# Fitting a helical minibinder to TolC

A partly oily, partly polar surface poses a chemical problem: a binder must cover its hydrocarbon without stranding polar groups away from water. The target here was TolC, an outer membrane protein of Enterobacterales, at a largely helical site mixing aliphatic, aromatic, amide and acidic side chains. All structures and outcomes were computed rather than measured, so every statement about binding is a prediction.

Target sequence: MSKWRALTLQEKAAGIQDVTYQTDQQTLILNTATAYFNVLSAIDTLSYTEAQKQAIYRQLDQTTQRFNVGLVAITDVQNARSQYDSVLANEVTARNNLDNAVESLRQVTGNYYPQLSSLNVDGFKTNKPETVNALLKEAGKPQPLAAAGSPEPGPGA

Starting binder: MSKEIKKARKDFLKILYPLFNKAFKGNEDEEYDSVLKEKFKEIEKVVDIALKALEETRKKRKKGATDPEKQQEILDTGKDKMKKEIKEILKKLN

Folding the sequences together gives this model.
Amino acid sequence: MSKWRALTLQEKAAGIQDVTYQTDQQTLILNTATAYFNVLSAIDTLSYTEAQKQAIYRQLDQTTQRFNVGLVAITDVQNARSQYDSVLANEVTARNNLDNAVESLRQVTGNYYPQLSSLNVDGFKTNKPETVNALLKEAGKPQPLAAAGSPEPGPGA
Amino acid sequence: MSKEIKKARKDFLKILYPLFNKAFKGNEDEEYDSVLKEKFKEIEKVVDIALKALEETRKKRKKGATDPEKQQEILDTGKDKMKKEIKEILKKLN
């Protein structure tokens, strides 16, 4: 009776430890899946932001070329530049969020996964912000009046 | 399934497989290959749930895309759905 009761209590204690151990493992698997989801979501966000940057850069380039031939005002270039600066800030945030997500995955799993952090970066080529900034410097210079001739504004009317 | 999703599935399996193997290490009996087959099936279910939640979240983010608070809300909803479904799979392992 006493040995059988002691064995029963030890079986209950072992069952409690097994449930606690399995709960800790389930939490680890859930945290790992969550961290992995965050990494892939951050890669998606960065990829989307880089695609937006390329599109907005092309708009800025087109607007700058129209300004250089007198078709639009400098304020149109400044507005396009502001949109480009906003997407550059978003890209910095997206890169930081990706780095943080990769670090969180590393902390949960104990392993570093540099290949995950670069999966979508290889699918995009980053534009050179310095080239855009050089174009905006030129747009800020006074235009010679003779070279600026007065073509009609674009078809906004 | 796109090439990107197939690669993500493979990478996720590489991350999760050691965790599942470690979680069941104390049950390494003579039937080790049979236990690994059952673990692998459950790992694949966890991975497929996570990638399905990711794809659904991708679609919603593309449709609603500009507000950072909406973007975060969509992400949180997708994560919560994924967590709930994964918890159900993990309960069946016990």

The binder had 94 residues and three helices. Initially, its first helix lay against target residues from Leu28 to Tyr36, its second against target Phe37 to Thr45, and its third against target Gln26 to Asn38. In each trial a script made swaps in the binder, and the variant was compared with the incumbent, the best design so far. Because swaps came in groups, explanations are inferences.

## 1. Positions 7, 12 and 90

Arginine in place of Lys7, glutamine in place of Phe12 and glutamate in place of Leu90 made the modelled interaction much weaker. No reliable pose emerged. Lys7 had lacked a steady partner, but Phe12 had rested on target Ala33 and Tyr36, and Leu90 on target Gln26 and Ile29. Polar replacements probably suited those sheltered spots poorly.

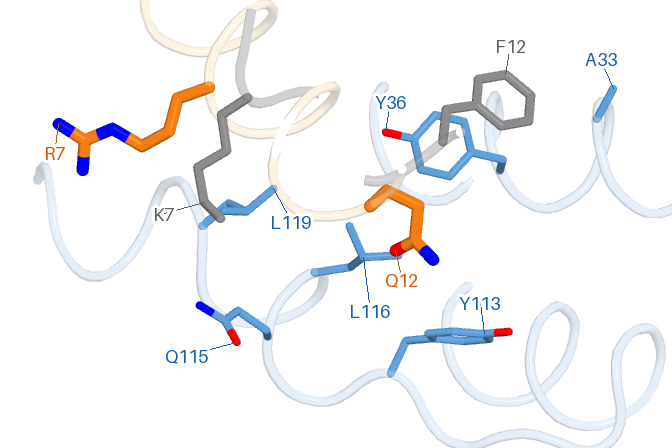
Gln12 and Arg7 overlaid on the earlier pose near target Ala33, Tyr36 and Tyr113, with old side chains gray, new ones orange and target residues blue. Dashes in these pictures mark polar contacts in a single prediction; some don't hold up in repeat predictions, and the text doesn't count them.

## 2. Positions 4, 83 and 90

With aspartate in place of Glu4, tyrosine in place of Lys83 and methionine in place of Leu90, the modelled interaction was about unchanged. Methionine, also nonpolar, kept leucine's contacts. The pose shifted, Asp4 escaped the like charge of target Asp44, and Tyr83 lay on target Leu30, which binder Lys87 left.

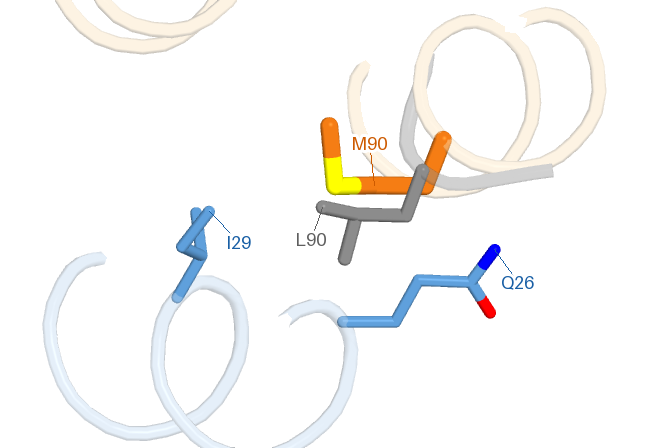
Methionine in place of Leu90, beside target Gln26 and Ile29.

## 3. Positions 4, 54 and 58

Serine in place of Glu4, threonine in place of Leu54 and asparagine in place of Arg58 left the modelled interaction much as before. Thr54 still met target Phe37 and Leu40. Arginine's salt bridge to target Asp44 disappeared, but in the shifted pose binder Lys62 supplied one, perhaps compensating.

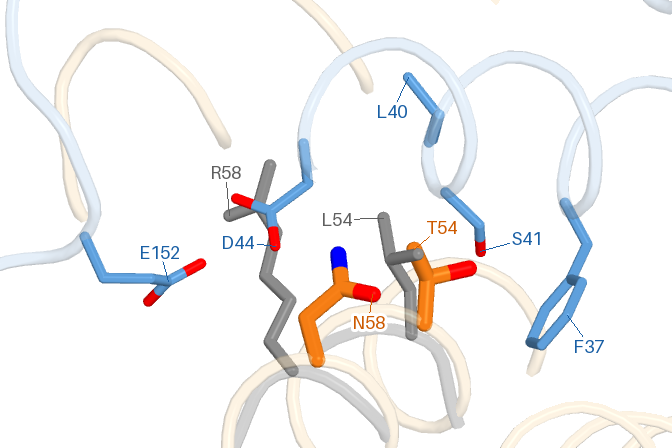
Thr54 and Asn58 in place of leucine and arginine, near target Phe37, Leu40 and Asp44.

## 4. Positions 12, 83 and 90

The modelled interaction weakened sharply with tyrosine in place of Phe12, asparagine in place of Lys83 and serine in place of Leu90. No dependable pose was found. Lys83 had leaned on target Thr34, and serine offered little of the hydrocarbon with which Leu90 had covered target Ile29. As in trial 1, a polar residue at 90 was a suspect.

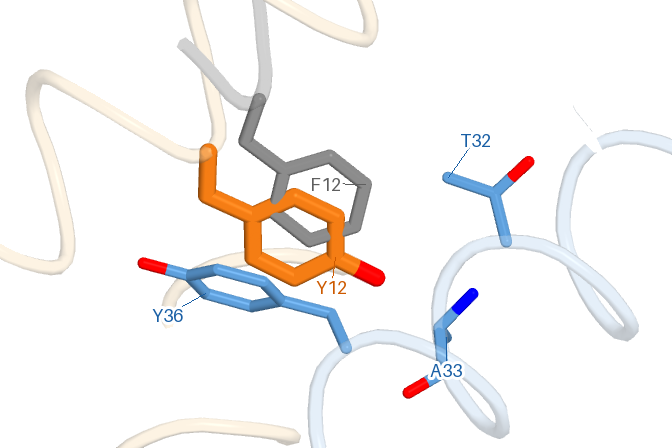
Tyrosine in place of Phe12, near target Thr32, Ala33 and Tyr36.

## 5. Positions 19, 83 and 91

Methionine in place of Leu19, tryptophan in place of Lys83 and histidine in place of Lys91 weakened the modelled interaction. Met19 reached beyond target Leu28 to Thr32 and Thr109, and Trp83 covered target Leu30 as well as Thr34. However, the pose moved, binder Met82 left target Thr34, and His91 found no partner. Wider contact did not guarantee a better fit.

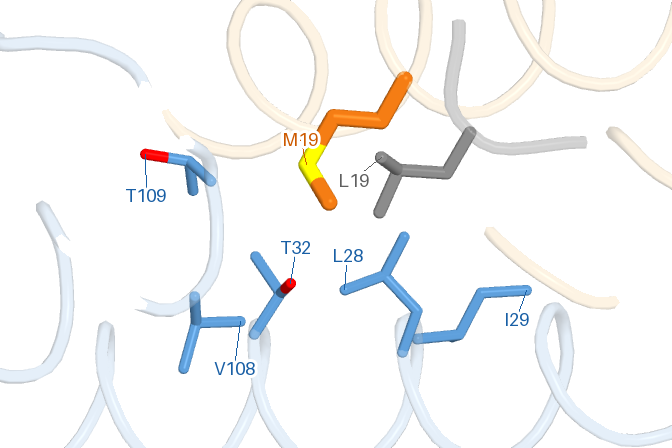
Methionine in place of Leu19, among target Leu28, Thr32 and Thr109.

## 6. Positions 4, 11 and 68

Aspartate in place of Glu4, glutamate in place of Asp11 and glutamine in place of Pro68 strengthened the modelled interaction. All three new residues only grazed the target, but the binder resettled. Its Ala8 gained target Leu40, Phe12 gained target Phe37, and Leu16 gained target Ala33, while Met82 and Leu90 gave up some contact.

Better seating of the first helix may explain the gain. Position 4 no longer crowded target Asp44, though that relief had not sufficed in trials 2 and 3. The variant became the incumbent, carrying all three swaps forward.

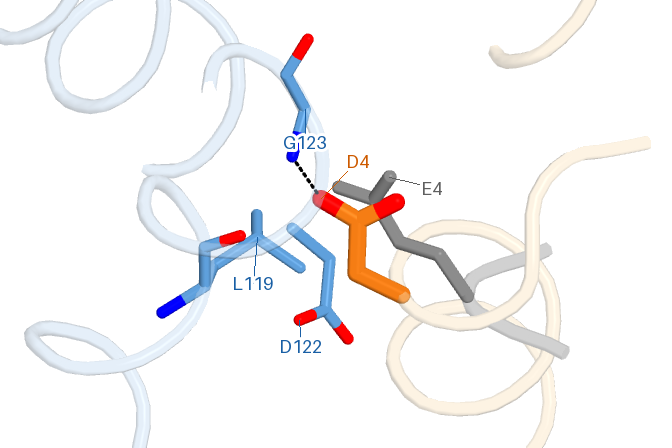
Aspartate in place of Glu4, near target Leu119, Asp122 and Gly123.

## 7. Positions 3, 12 and 66

Serine in place of Lys3, tyrosine in place of Phe12 and valine in place of Thr66 made little difference to the modelled interaction. Tyr12 kept the ring's packing, reached target Leu40 and hydrogen-bonded to the backbone of target Ala33, while binder Leu16, Ala23 and Asn94 lost contacts. Ser3 and Val66 offered little contact. Tyrosine was tolerated here, casting suspicion on its companions in trial 4.

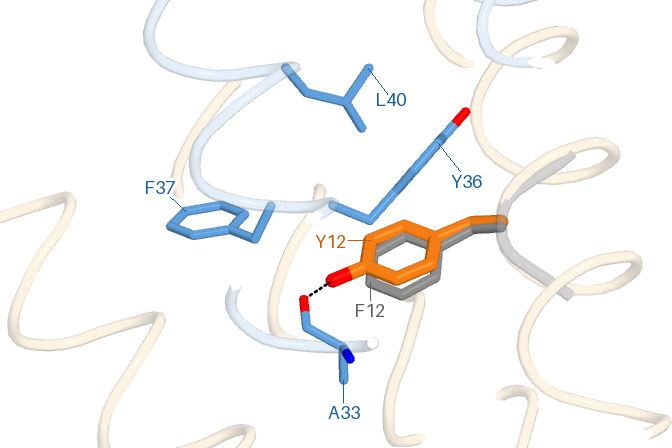
Tyrosine in place of Phe12, among target Ala33, Tyr36, Phe37 and Leu40.

## 8. Positions 8, 19 and 24

A weaker modelled interaction followed glycine in place of Ala8, methionine in place of Leu19 and tyrosine in place of Phe24. Glycine lacked the methyl group that had met target Leu40, and it tends to loosen helices. In the altered pose, Tyr24 only brushed target Gln26, where phenylalanine had packed. Met19 extended to target Tyr113 and Leu116, again without net benefit.

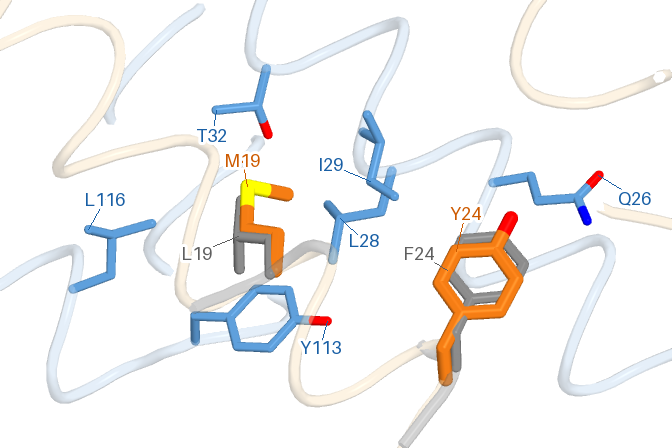
Met19 and Tyr24 in place of leucine and phenylalanine, near target Gln26, Leu28 and Tyr113.

## 9. Positions 5, 24 and 50

Valine in place of Ile5, methionine in place of Phe24 and lysine in place of Ala50 left the modelled interaction far weaker. The complex had no trustworthy pose. Ile5 had made no steady contact, but Ala50 had sat against target Phe37, where a long, charged chain may not have fitted. Losing the ring beside target Gln26 could also have mattered.

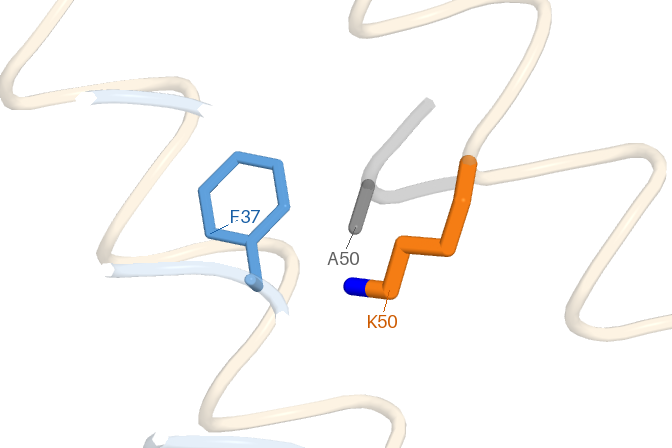
Lysine in place of Ala50, overlaid on the earlier pose beside target Phe37.

## 10. Positions 51, 58 and 62

With methionine in place of Leu51, tyrosine in place of Arg58 and phenylalanine in place of Lys62, the modelled interaction got weaker. Met51 stayed marginal, Phe62 found no partner, and Tyr58 could not reproduce the salt bridge to target Asp44. Unlike in trial 3, no lysine remained at 62 to step in, suggesting that this acid favored a nearby positive charge.

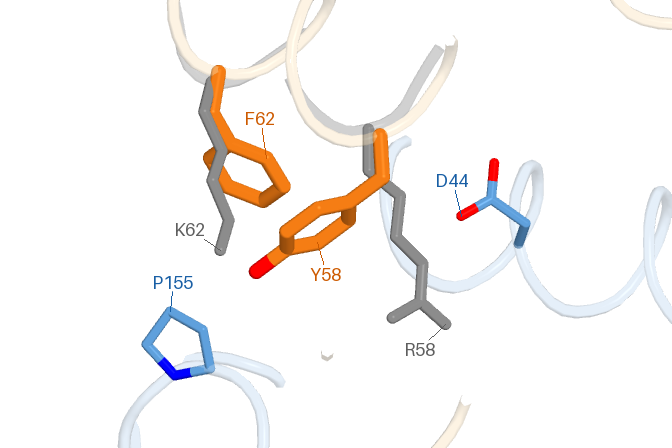
Tyr58 and Phe62 in place of arginine and lysine, with target Asp44 and Pro155.

## 11. Positions 7, 50 and 51

Serine in place of Lys7, methionine in place of Ala50 and glutamine in place of Leu51 gave a weaker modelled interaction. Ser7 and Gln51 had no steady partners. Met50 met target Tyr36 instead of Phe37, and binder Phe12 also lost that ring as the pose moved. Together with trial 9, this suggested limited room at position 50.

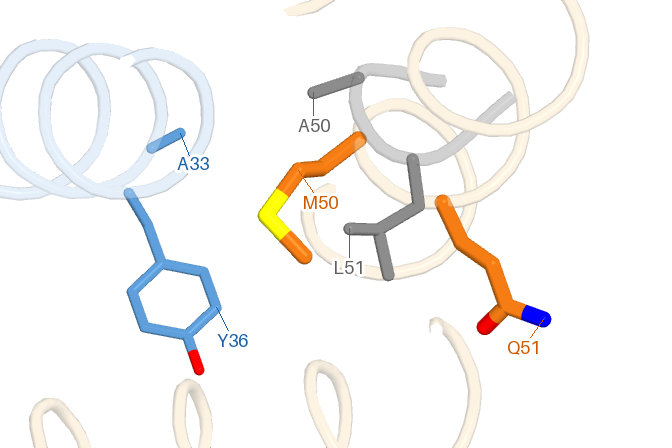
Met50 and Gln51 in place of alanine and leucine, near target Ala33 and Tyr36.

## 12. Positions 4, 20 and 64

The modelled interaction became much weaker with threonine in place of Asp4, valine in place of Phe20 and serine in place of Gly64. Thr4 gained target Phe124, and loop residue Ser64 skimmed target Tyr48. Valine hardly reached target Ile29, which phenylalanine had covered, and binder Asn94 lost its hydrogen bond to target Gln26. These modest changes did not fully explain the drop.

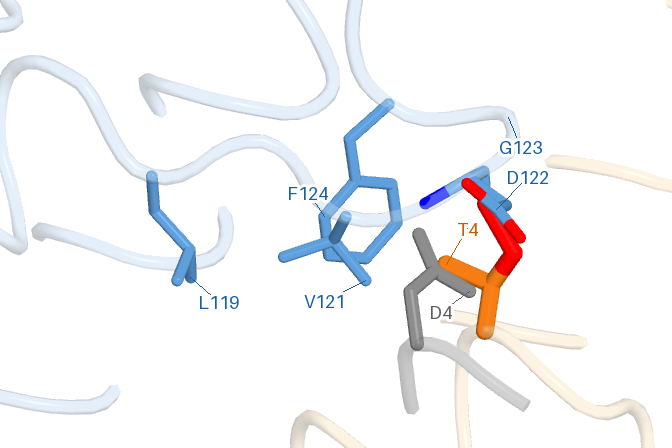
Threonine in place of Asp4, near target Leu119, Gly123 and Phe124.

## 13. Positions 16, 22 and 82

Histidine in place of Leu16, tryptophan in place of Lys22 and tyrosine in place of Met82 greatly weakened the modelled interaction. No convincing pose remained. Lys22 had been peripheral, whereas Leu16 and Met82 had both pressed on target Ala33. Rigid rings bearing polar groups plausibly suited that small nonpolar patch poorly.

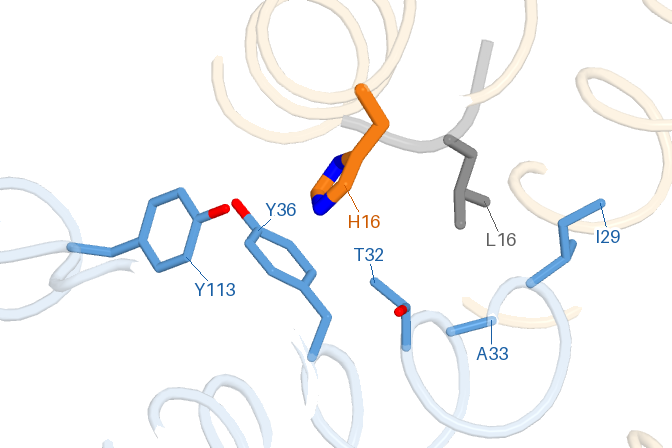
Histidine in place of Leu16, overlaid on the earlier pose near target Thr32, Ala33 and Tyr36.

## 14. Positions 66, 68 and 94

Phenylalanine in place of both Thr66 and Gln68, with tryptophan in place of Asn94, left the modelled interaction essentially level. Phe66 covered target Tyr48 and Gln52, Phe68 spread over target Thr45, Asn90, Thr93 and Ala94, and Trp94 hydrogen-bonded to target Gln22 rather than Gln26. The pose shifted, and the loss of binder Arg61's hydrogen bond and Lys87's packing may have offset these additions.

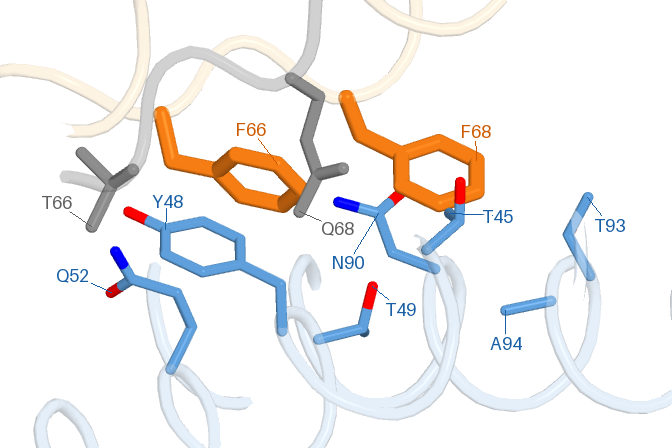
Phe66 and Phe68 in place of threonine and glutamine, near target Thr45, Tyr48, Gln52 and Asn90.

## 15. Positions 19, 61 and 62

Phenylalanine in place of Leu19, isoleucine in place of Arg61 and glutamine in place of Lys62 made the modelled interaction weaker. Phe19 kept target Leu28 but lost Ile29 and Thr32. Isoleucine replaced neither arginine's hydrogen bond to target Thr45 nor its contact with target Tyr48, and Gln62 stayed unpaired. The shifted binder gained contacts elsewhere but surrendered some won in trial 6.

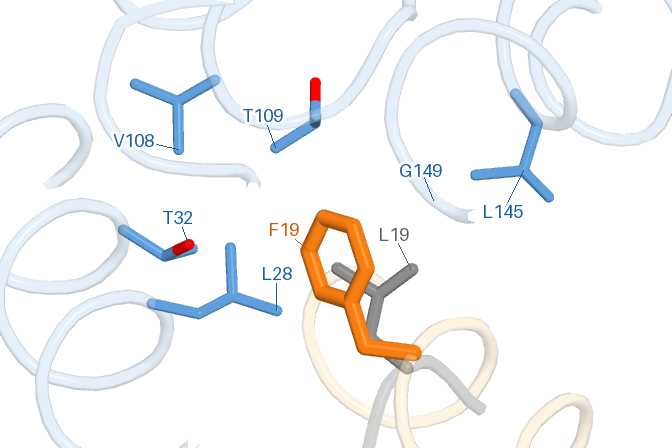
Phenylalanine in place of Leu19, near target Leu28, Thr32 and Thr109.

## 16. Positions 5, 12 and 24

The modelled interaction held steady with tyrosine in place of Ile5, tryptophan in place of Phe12 and tyrosine in place of Phe24. Tyr5 hydrogen-bonded to target Asp44, and Trp12 added target Leu40 to the ring's partners. Against this, Tyr24 had no steady contact, and binder Leu16, Ala23 and Leu90 lost packing. Position 12 again accommodated a larger aromatic.

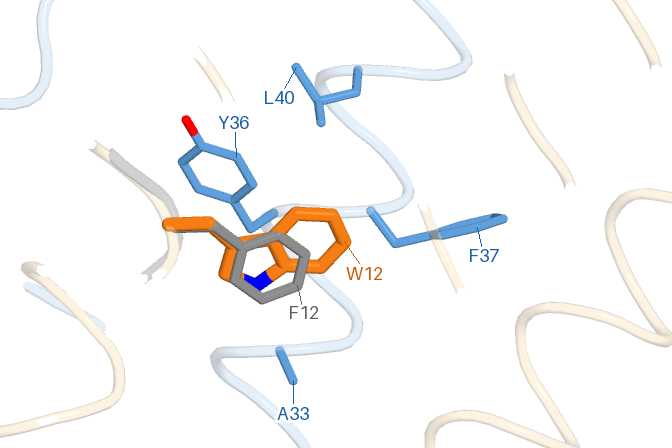
Tryptophan in place of Phe12, among target Ala33, Tyr36, Phe37 and Leu40.

## 17. Positions 24, 79 and 86

With tyrosine in place of Phe24, arginine in place of Lys79 and methionine in place of Ile86, the modelled interaction got stronger. Tyr24 hydrogen-bonded to target Gln26, and binder Leu90 regained its backbone hydrogen bond there. Arg79 preserved lysine's contact with target Phe37 and hydrogen bond to Asn38, adding Thr34. Flexible Met86 spanned target Leu30 and Ala33, where isoleucine had reached only Leu30.

Tyr24 had not formed this bond in trials 8 or 16, so its value probably depended on context. All three swaps passed into the new incumbent.

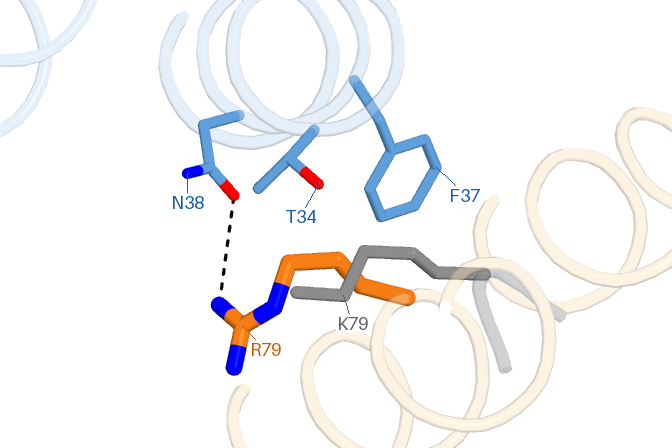
Arginine in place of Lys79, beside target Thr34, Phe37 and Asn38.

## 18. Positions 7, 19 and 91

Alanine in place of Lys7, glutamine in place of Leu19 and aspartate in place of Lys91 produced a far weaker modelled interaction. Ala7 remained out of contact. Gln19 lost target Tyr113 and set a polar amide against target Leu28, probably at a cost in shed water. As the pose moved, Asp91 hydrogen-bonded to target Gln26, but binder Tyr24 and Ala65 lost their hydrogen bonds.

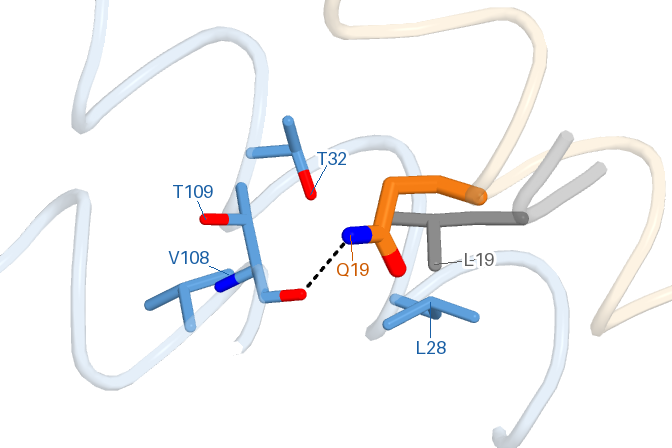
Glutamine in place of Leu19, near target Leu28, Thr32 and Val108.

## What this target wants

The best design came from trial 17 and carried Asp4, Glu11, Tyr24, Gln68, Arg79 and Met86. Its modelled interaction was much stronger than that of the starting binder, with a confidently predicted interface.

Final binder: MSKDIKKARKEFLKILYPLFNKAYKGNEDEEYDSVLKEKFKEIEKVVDIALKALEETRKKRKKGATDQEKQQEILDTGRDKMKKEMKEILKKLN

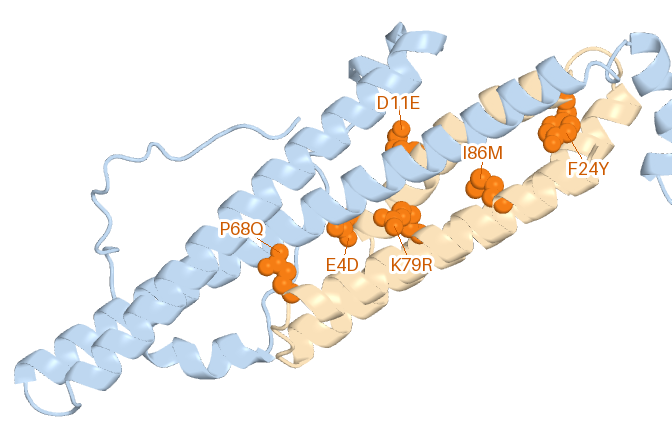
The final complex, with the target pale blue, the binder pale orange and side chains that differ from the start as orange spheres.

The predictions favored a nonpolar center over target Leu28 to Leu40: an aromatic at binder position 12, leucine at 16 and 19, methionine at 82 and 86, and leucine or methionine at 90. Small alanines at 8 and 50 and phenylalanine at 20 appeared worth keeping.

Around that center, they favored a positive charge near target Asp44, supplied by binder Arg58, and long hydrogen-bonding side chains, with Arg61 reaching target Thr45 and Arg79 reaching target Asn38. Binder Tyr24, Asn94 and the backbone of Leu90 suited target Gln26.

Although no swap was tested alone, the predictions argued against polar residues at 16, 19 and 90, bulk at 50, and removing positive charge from both 58 and 62. Extra aromatic surface at the rim brought no net predicted gain.